A binder at this site has to cover a patch of hydrophobic β-sheet and an adjoining phenylalanine-bearing loop while also accommodating the lysine, arginine and glutamate side chains around them. The target is a HicA family toxin from a type II toxin-antitoxin system of Bacteroidota, and the binder is a 94-residue miniprotein. Nothing here rests on binding measurements; all structures and effects are predicted.

Target sequence: MFKYTKHSLKKIEALLEAQGYKVRYEKGSFQSGYCIVENRKIAVINRFFDTEGRINTLLEILGTIEVDETQFEDPKQLKFYRDLQRMGAPEDSTEEEPTEETAEP

Starting binder sequence: GKEELKKYLKFFKNRGKNKEPFTKKQIKKLKEIIKKAEKLQKENGIYDEDGIIVFIFIFYSENAGKKTNKEIIDLLKEKVDEYIFKKYIKEYQQ

Computed backbone of the complex, before any changes:
Amino acid sequence: MFKYTKHSLKKIEALLEAQGYKVRYEKGSFQSGYCIVENRKIAVINRFFDTEGRINTLLEILGTIEVDETQFEDPKQLKFYRDLQRMGAPEDSTEEEPTEETAEP
Amino acid sequence: GKEELKKYLKFFKNRGKNKEPFTKKQIKKLKEIIKKAEKLQKENGIYDEDGIIVFIFIFYSENAGKKTNKEIIDLLKEKVDEYIFKKYIKEYQQ
């Protein structure tokens, strides 16, 4: 189950890093977000956010960007990302059909 | 909790709809500002090209809704130079 911990924060940062984003924590009175300039992708987060605030902001960014799942080379990282997607799915998906994944690389 | 998390994950169904706030013409001007700033950094022995991009992002974020994108870019021509100059002074104060 997902929890607002420093461990979860690190895992979410790693998801963005796998997509080629640098995560920077900066001071200021700005709205956190991301920018892309040519091949440089940077997520800019307010440094004064606590762990929960940082997680929520990174999750918002993660849900906005174009994600290429093939860049999640670690199966555990890919599973974590897909678990996050399920948690954000609309509630009208009422049937819980556990999809058993066979052992795949 | 979990209900707060659902609020933030709601955007997953809208993946890829995020819009670039600047036009292609404005992006070209921003690239020129960044290139000039990189040259100025080299001339002063200071290297932080990601810092320039982050400064521009923060400046835009603080001024969006108060100024047009054109006004923001016009100001950035001077504000990026000031940002680098302040970093140069700070590096030499030690």

In the starting model, the binder's second helix lays Ile53, Val54, Phe57 and Ile58 across the target's sheet and loop. Binder Glu38, Asp48, Glu49 and Asp50 form salt bridges with target Lys22, Arg24 and Arg40, while the binder's first strand lies against the target's C-terminal portion. Each variant is made from, and compared with, the working design, meaning the best design so far. Substitutions always refer to the binder.

The first variant combines p.Leu9Pro and p.Phe57Gly. Leu9, in the first strand, touches target Met87 and Gly88, and Phe57, in the second helix, rests on target Phe30, Gly33, Tyr34, Cys35 and Val44. Predicted binding stays about where it was, and the working design is unchanged. Pro9 has no stable contact and Gly57 only grazes target Cys35. The binder shifts, rearranging its salt bridges and adding one from Arg15 to target Glu60, which may offset the lost packing.

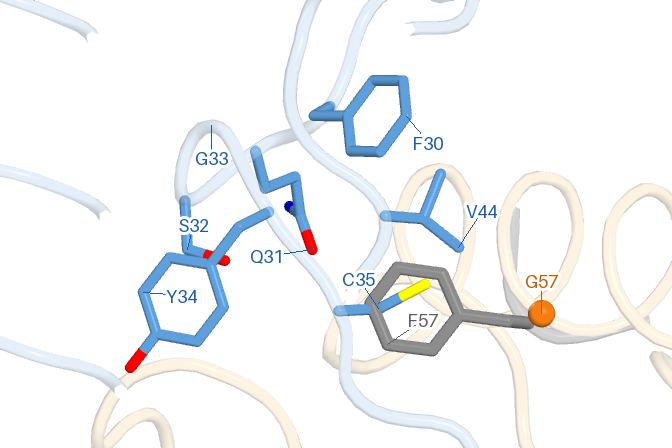
Close-up of p.Phe57Gly near target Phe30, Tyr34, Cys35 and Val44, with the old side chain in gray, the new one in orange and target residues in blue. In every panel, a dashed line is a polar contact in that particular model; the text follows the consensus of the predictions, so the two can differ.

At the same positions, p.Leu9Tyr and p.Phe57Leu replace the residues touching target Met87 and Gly88 and the patch around target Phe30. Computed affinity goes down, and the pair is dropped. The binder cannot be placed with confidence, so neither substitution can be singled out.

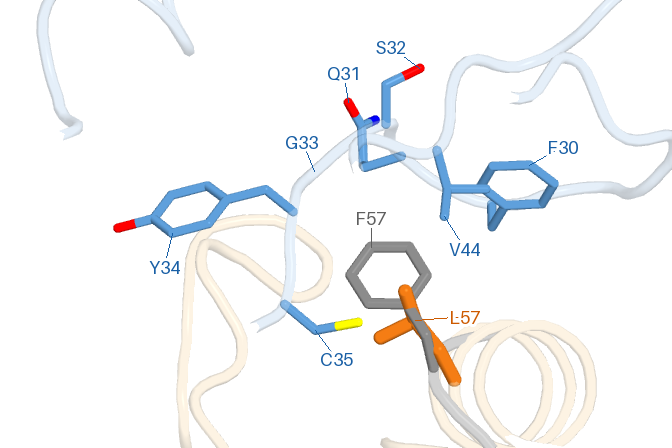
Close-up of p.Phe57Leu with target Phe30 to Cys35 and Val44.

The substitution p.Ile53Tyr alters a second-helix residue that sits against target Val37, Arg40 and Ile42. Its predicted effect is weaker binding, and Ile53 stays. No reliable pose emerges; a long aromatic side chain may be too large for the space that isoleucine fills.

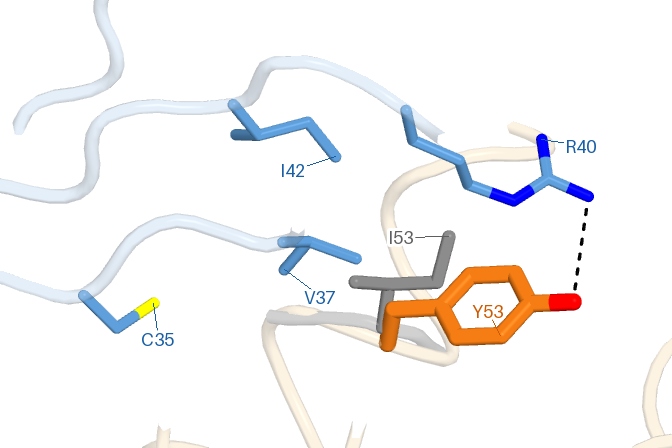
Close-up of p.Ile53Tyr with target Cys35, Val37, Arg40 and Ile42.

In the first helix, p.Glu38Tyr removes a carboxylate paired with target Arg40. Carrying it, the binder is expected to bind much like the working design, which is kept. Tyr38 scarcely reaches the arginine, but the pose shifts and binder Asp50 picks up a salt bridge to it, suggesting that another acid can stand in.

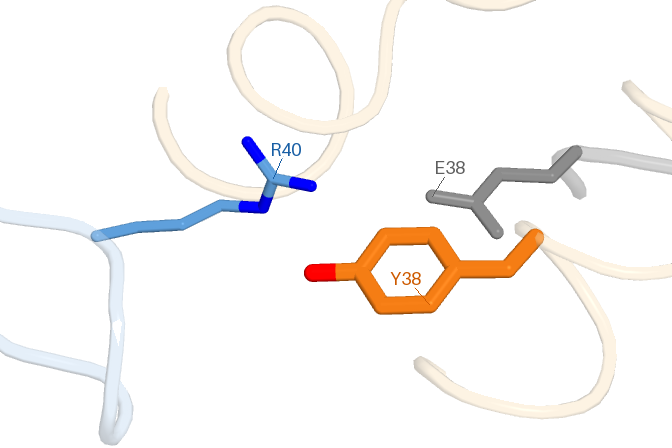
Close-up of p.Glu38Tyr with target Arg40.

The pair p.Ile53Trp and p.Val54Lys changes helix neighbors that together cover target Arg24, Glu26, Val37, Arg40, Ile42 and Val44. Predicted binding falls sharply, and the variant is discarded. Its pose is uncertain. Tryptophan may crowd the site, as proposed for tyrosine, and lysine would bring positive charge close to target Arg24, but these effects are not separated.

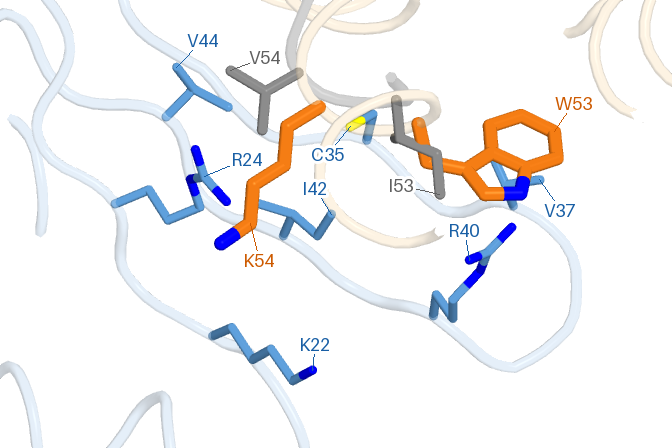
Close-up of p.Ile53Trp and p.Val54Lys near target Arg24, Val37, Arg40 and Ile42, with the variant laid onto the earlier design's pose.

On its own, p.Phe57Ile replaces the ring lying between target Phe30 and the sheet. Modelled affinity is down, so Phe57 remains. There is no dependable pose. Both isoleucine and leucine may fit this surface poorly, yet the glycine-containing variant holds its level in a shifted pose, so simple loss of the ring is not a sufficient explanation.

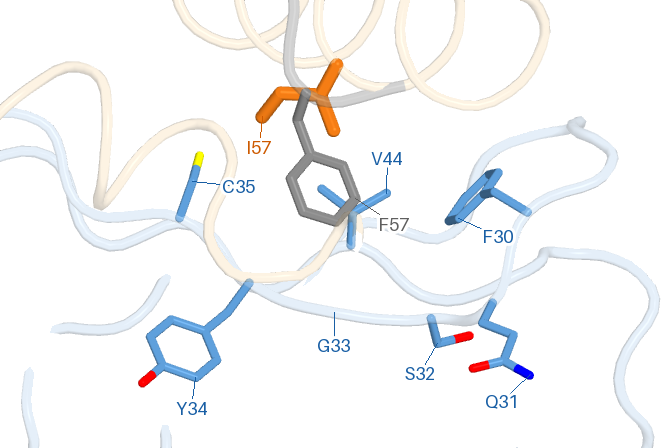
Close-up of p.Phe57Ile with target Phe30 to Cys35 and Val44.

Further along that helix come p.Ile58Ser and p.Glu62Leu. Ile58 contacts target Glu26, Phe30 and Val44, while Glu62 lies against Phe30 and hydrogen-bonds to the target's Ser29 backbone. The predicted result is much weaker binding, and neither is retained. The model finds no convincing placement, plausibly because the pair removes both hydrophobic cover and a polar anchor at the target's loop.

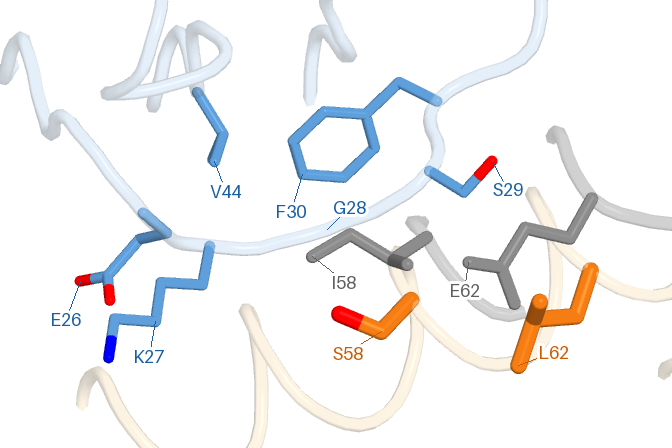
Close-up of p.Ile58Ser and p.Glu62Leu with target Glu26 to Phe30 and Val44.

With p.Ile34Gln and p.Glu62Ile, the changes fall on the first helix's contact with target Val37 and again on the residue beside target Ser29 and Phe30. This variant is predicted to be a far weaker binder than the working design and is set aside. The pose is again unresolved. Glutamine may suit the valine surface poorly, and isoleucine has no side-chain hydrogen-bonding group, though either change could be responsible.

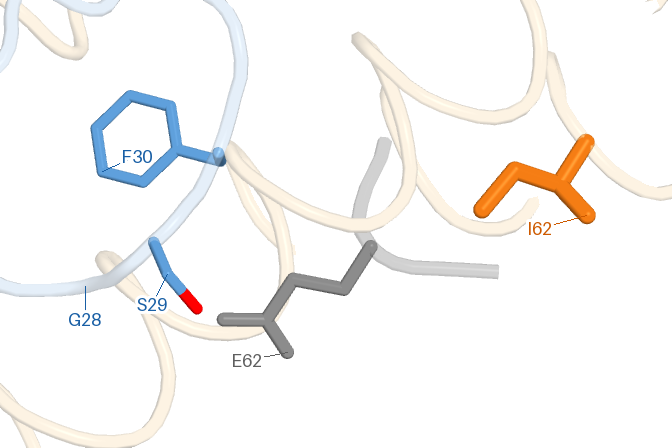
Close-up of p.Glu62Ile with target Gly28, Ser29 and Phe30, with the variant laid onto the earlier design's pose.

In the first strand, p.Lys13Pro replaces a residue with no persistent target contact. Predicted binding rises greatly, and this becomes the working design. Pro13 only brushes target Gln31, Ser32 and Gly33, but the pose changes and the strand pairs with the target's sheet. Backbone hydrogen bonds now join binder Tyr8 to target Glu38, Lys10 to target Ile36, and Phe12 to target Tyr34, while binder Glu49 loses its salt bridge to target Arg40. Proline restricts backbone rotation and may hold the strand in a shape suited to this pairing.

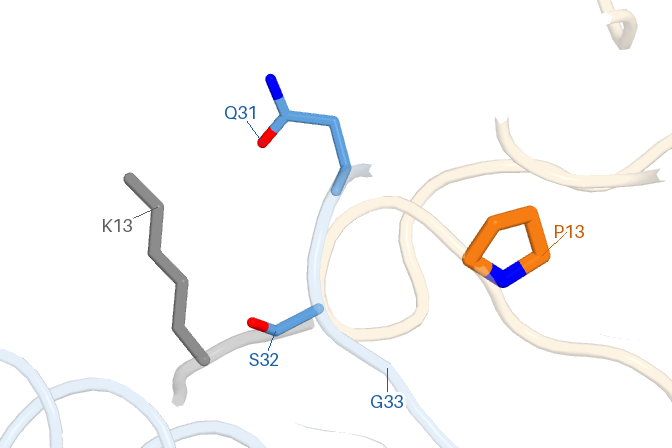
Close-up of p.Lys13Pro with target Gln31, Ser32 and Gly33, with the old binder laid onto the new pose.

On either side of the proline lie p.Phe12Gln and p.Asn14Gln. Phe12 pairs with and leans on target Tyr34, whereas Asn14, in the following loop, has no lasting contact. Computed affinity goes up, and both are carried forward. Gln12 keeps the same contacts. Gln14 makes a backbone hydrogen bond with target Ser32, touches target Thr57 and Glu60, and hydrogen-bonds to the latter. Its longer reach is a plausible explanation, although it is not tested alone.

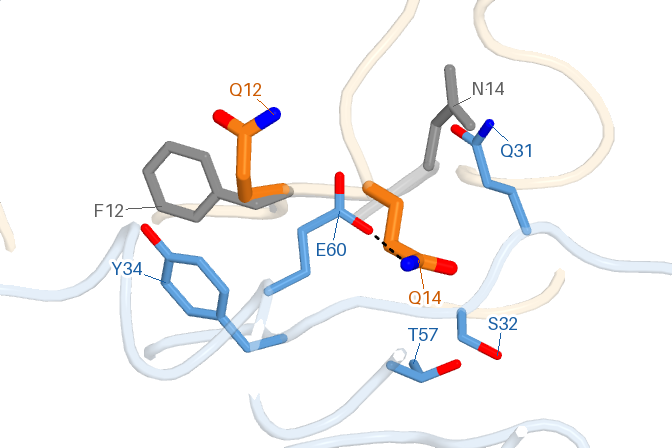
Close-up of p.Phe12Gln and p.Asn14Gln with target Gln31, Ser32, Tyr34, Thr57 and Glu60.

The loop substitutions p.Pro21Lys and p.Asp50Glu change one residue that does not touch the target and one that bridges target Lys22 and Arg40 while resting on Ile42. Modelled binding is neither stronger nor weaker, and the working design stands. Lys21 makes no stable contact. Glu50 keeps target Lys22 and Ile42 but loses Arg40, apparently at little cost.

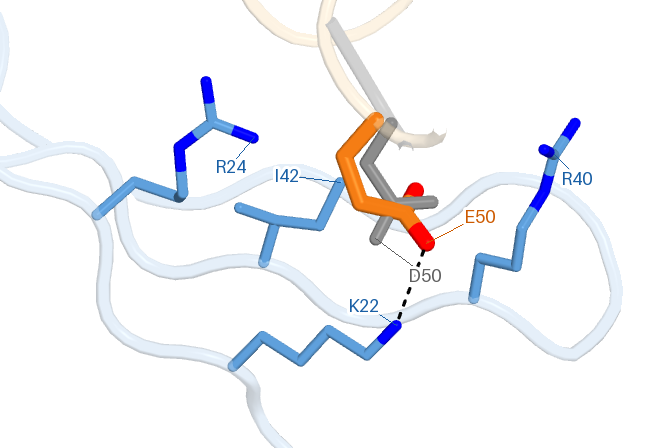
Close-up of p.Asp50Glu with target Lys22, Arg24, Arg40 and Ile42.

Next, p.Asp50Glu accompanies p.Ile52Pro, so the same bridging aspartate changes along with a second-helix residue that lacks target contacts. The variant is expected to bind about as well as the working design and is not adopted. Pro52 stays clear of the target. Glu50 touches target Lys22 and Ile42 but now pairs with Arg24, and binder Glu49 loses its bridge to target Lys22. This basic cluster seems to accept several arrangements of acids.

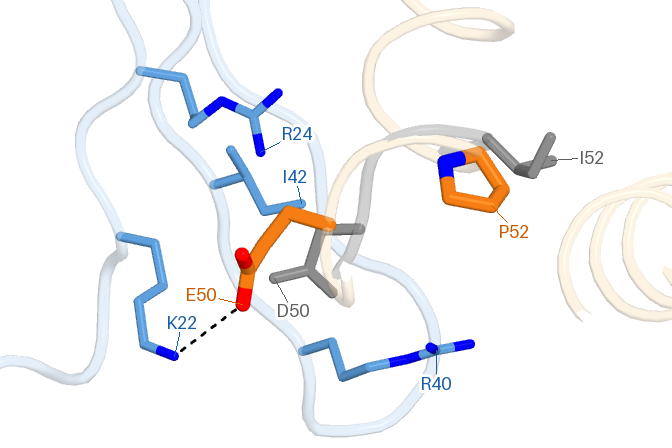
Close-up of p.Asp50Glu and p.Ile52Pro with target Lys22, Arg24, Arg40 and Ile42.

Along the paired segment are p.Tyr8Leu and p.Lys10Ile. Tyr8 bonds through its backbone to target Glu38 and lies against it; Lys10 pairs with target Ile36 and both touches and hydrogen-bonds to target Tyr34. Predicted binding holds steady, and the pair is not kept. The backbone bonds survive. Leu8 loses the side-chain contact, and Ile10 trades the hydrogen bond to target Tyr34 for packing on Ile36, suggesting that the backbone matters most here.

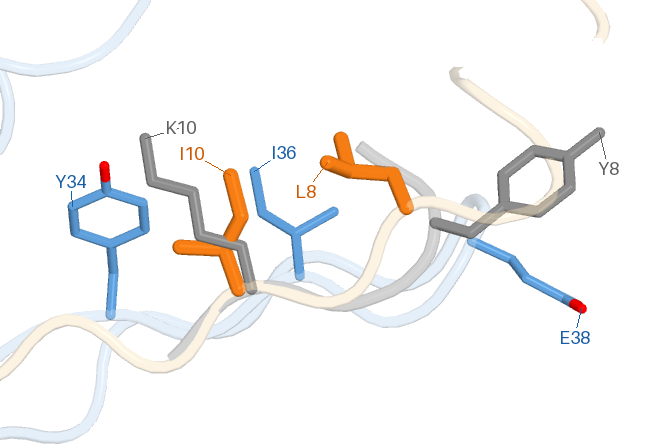
Close-up of p.Tyr8Leu and p.Lys10Ile with target Tyr34, Ile36 and Glu38.

The substitution p.Val54Thr puts a hydroxyl on the helix residue contacting target Arg24, Glu26, Ile42 and Val44. Modelled affinity is essentially flat, and Val54 stays. Thr54 loses target Ile42 but hydrogen-bonds to Arg24, probably an even exchange for a side chain of nearly the same shape.

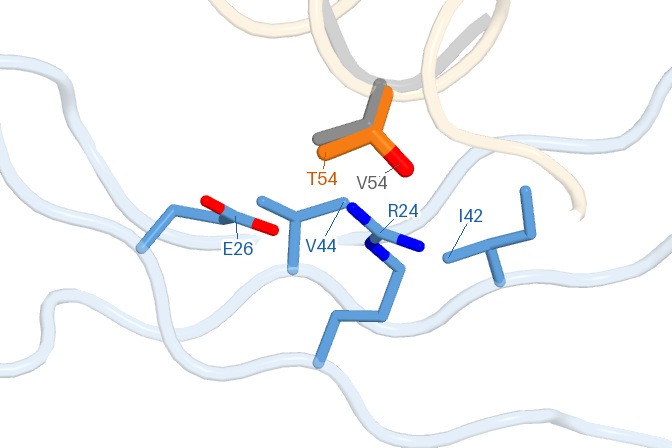
Close-up of p.Val54Thr with target Arg24, Glu26, Ile42 and Val44.

In the loop after the strand, p.Gln14Lys and p.Arg15Ala replace the glutamine that engages target Ser32, Thr57 and Glu60 and the arginine that forms a salt bridge with Glu60. The predicted effect is weaker binding, so both are dropped. Lys14 takes over the salt bridge but loses target Ser32 and Thr57, Ala15 has no stable contact, and binder Lys10 leaves target Tyr34. Charge pairing alone appears not to replace the wider network.

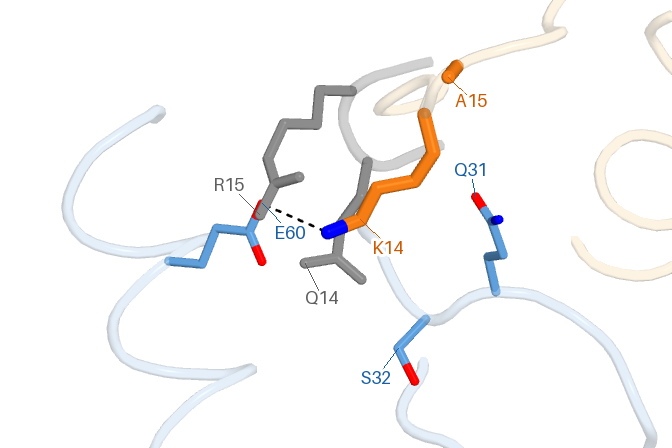
Close-up of p.Gln14Lys and p.Arg15Ala with target Gln31, Ser32 and Glu60, with the old binder laid onto the new pose.

The pair p.Gly16Ser and p.Tyr88Arg alters the same loop and the third helix, at positions without steady target contacts. Carrying them, the binder is predicted to bind more strongly, and it becomes the working design. Neither new residue engages the target, but Gln14 gains a hydrogen bond to the target's Thr57 backbone. Serine might steady the loop, though the contacts do not establish which substitution helps or how.

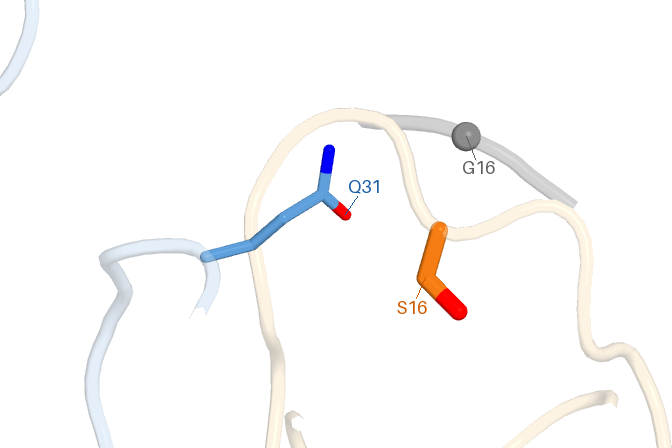
Close-up of p.Gly16Ser with target Gln31.

The substitution p.Gln12Ser shortens the strand residue that pairs with and rests on target Tyr34. Predicted binding barely moves, and Gln12 is retained. Ser12 preserves both interactions, as phenylalanine and glutamine do, consistent with a mainly backbone role.

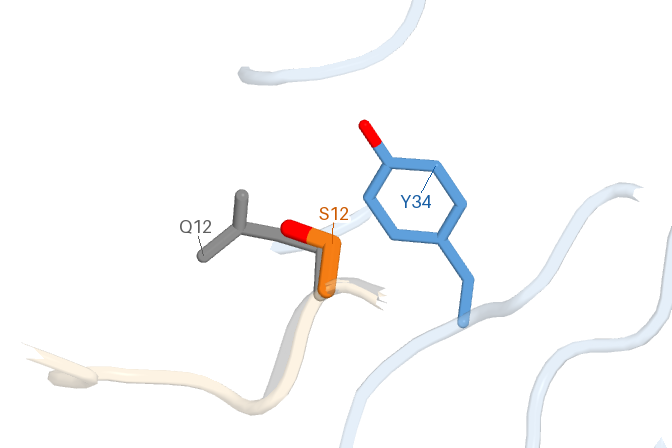
Close-up of p.Gln12Ser with target Tyr34.

The best design overall carries p.Phe12Gln, p.Lys13Pro, p.Asn14Gln, p.Gly16Ser and p.Tyr88Arg. It is predicted to bind far better than the starting design, with a confidently modelled interface.

Final binder sequence: GKEELKKYLKFQPQRSKNKEPFTKKQIKKLKEIIKKAEKLQKENGIYDEDGIIVFIFIFYSENAGKKTNKEIIDLLKEKVDEYIFKKRIKEYQQ

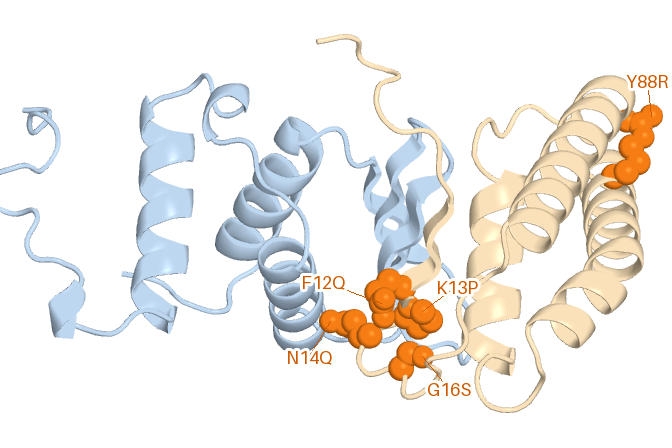
The final complex, with the target in pale blue, the binder in pale orange and side chains that differ from the start as orange spheres.

For this target, the predictions favor a binder that extends the sheet with a strand and covers its face with a helix. Binder positions 8, 10 and 12 pair with target Glu38, Ile36 and Tyr34 and tolerate varied side chains, with proline at 13 apparently setting up the pairing. Beyond it, glutamine at 14 and arginine at 15 suit target Ser32, Thr57 and Glu60.

On the helix, the models favor isoleucine at 53 and 58, a small branched residue such as valine or threonine at 54, and phenylalanine at 57, together covering target Phe30, Cys35, Val37, Ile42 and Val44. Acidic residues at binder positions 38 and 48 to 50 complement target Lys22, Arg24 and Arg40, with latitude in the exact pairing. The changes to avoid, all tested before the strand pairing appears, are large aromatics at 53 and branched aliphatics at 57. Lysine at 54, polar residues at 34 or 58, and hydrophobic replacements for Glu62 also warrant caution, although each is seen only alongside another substitution.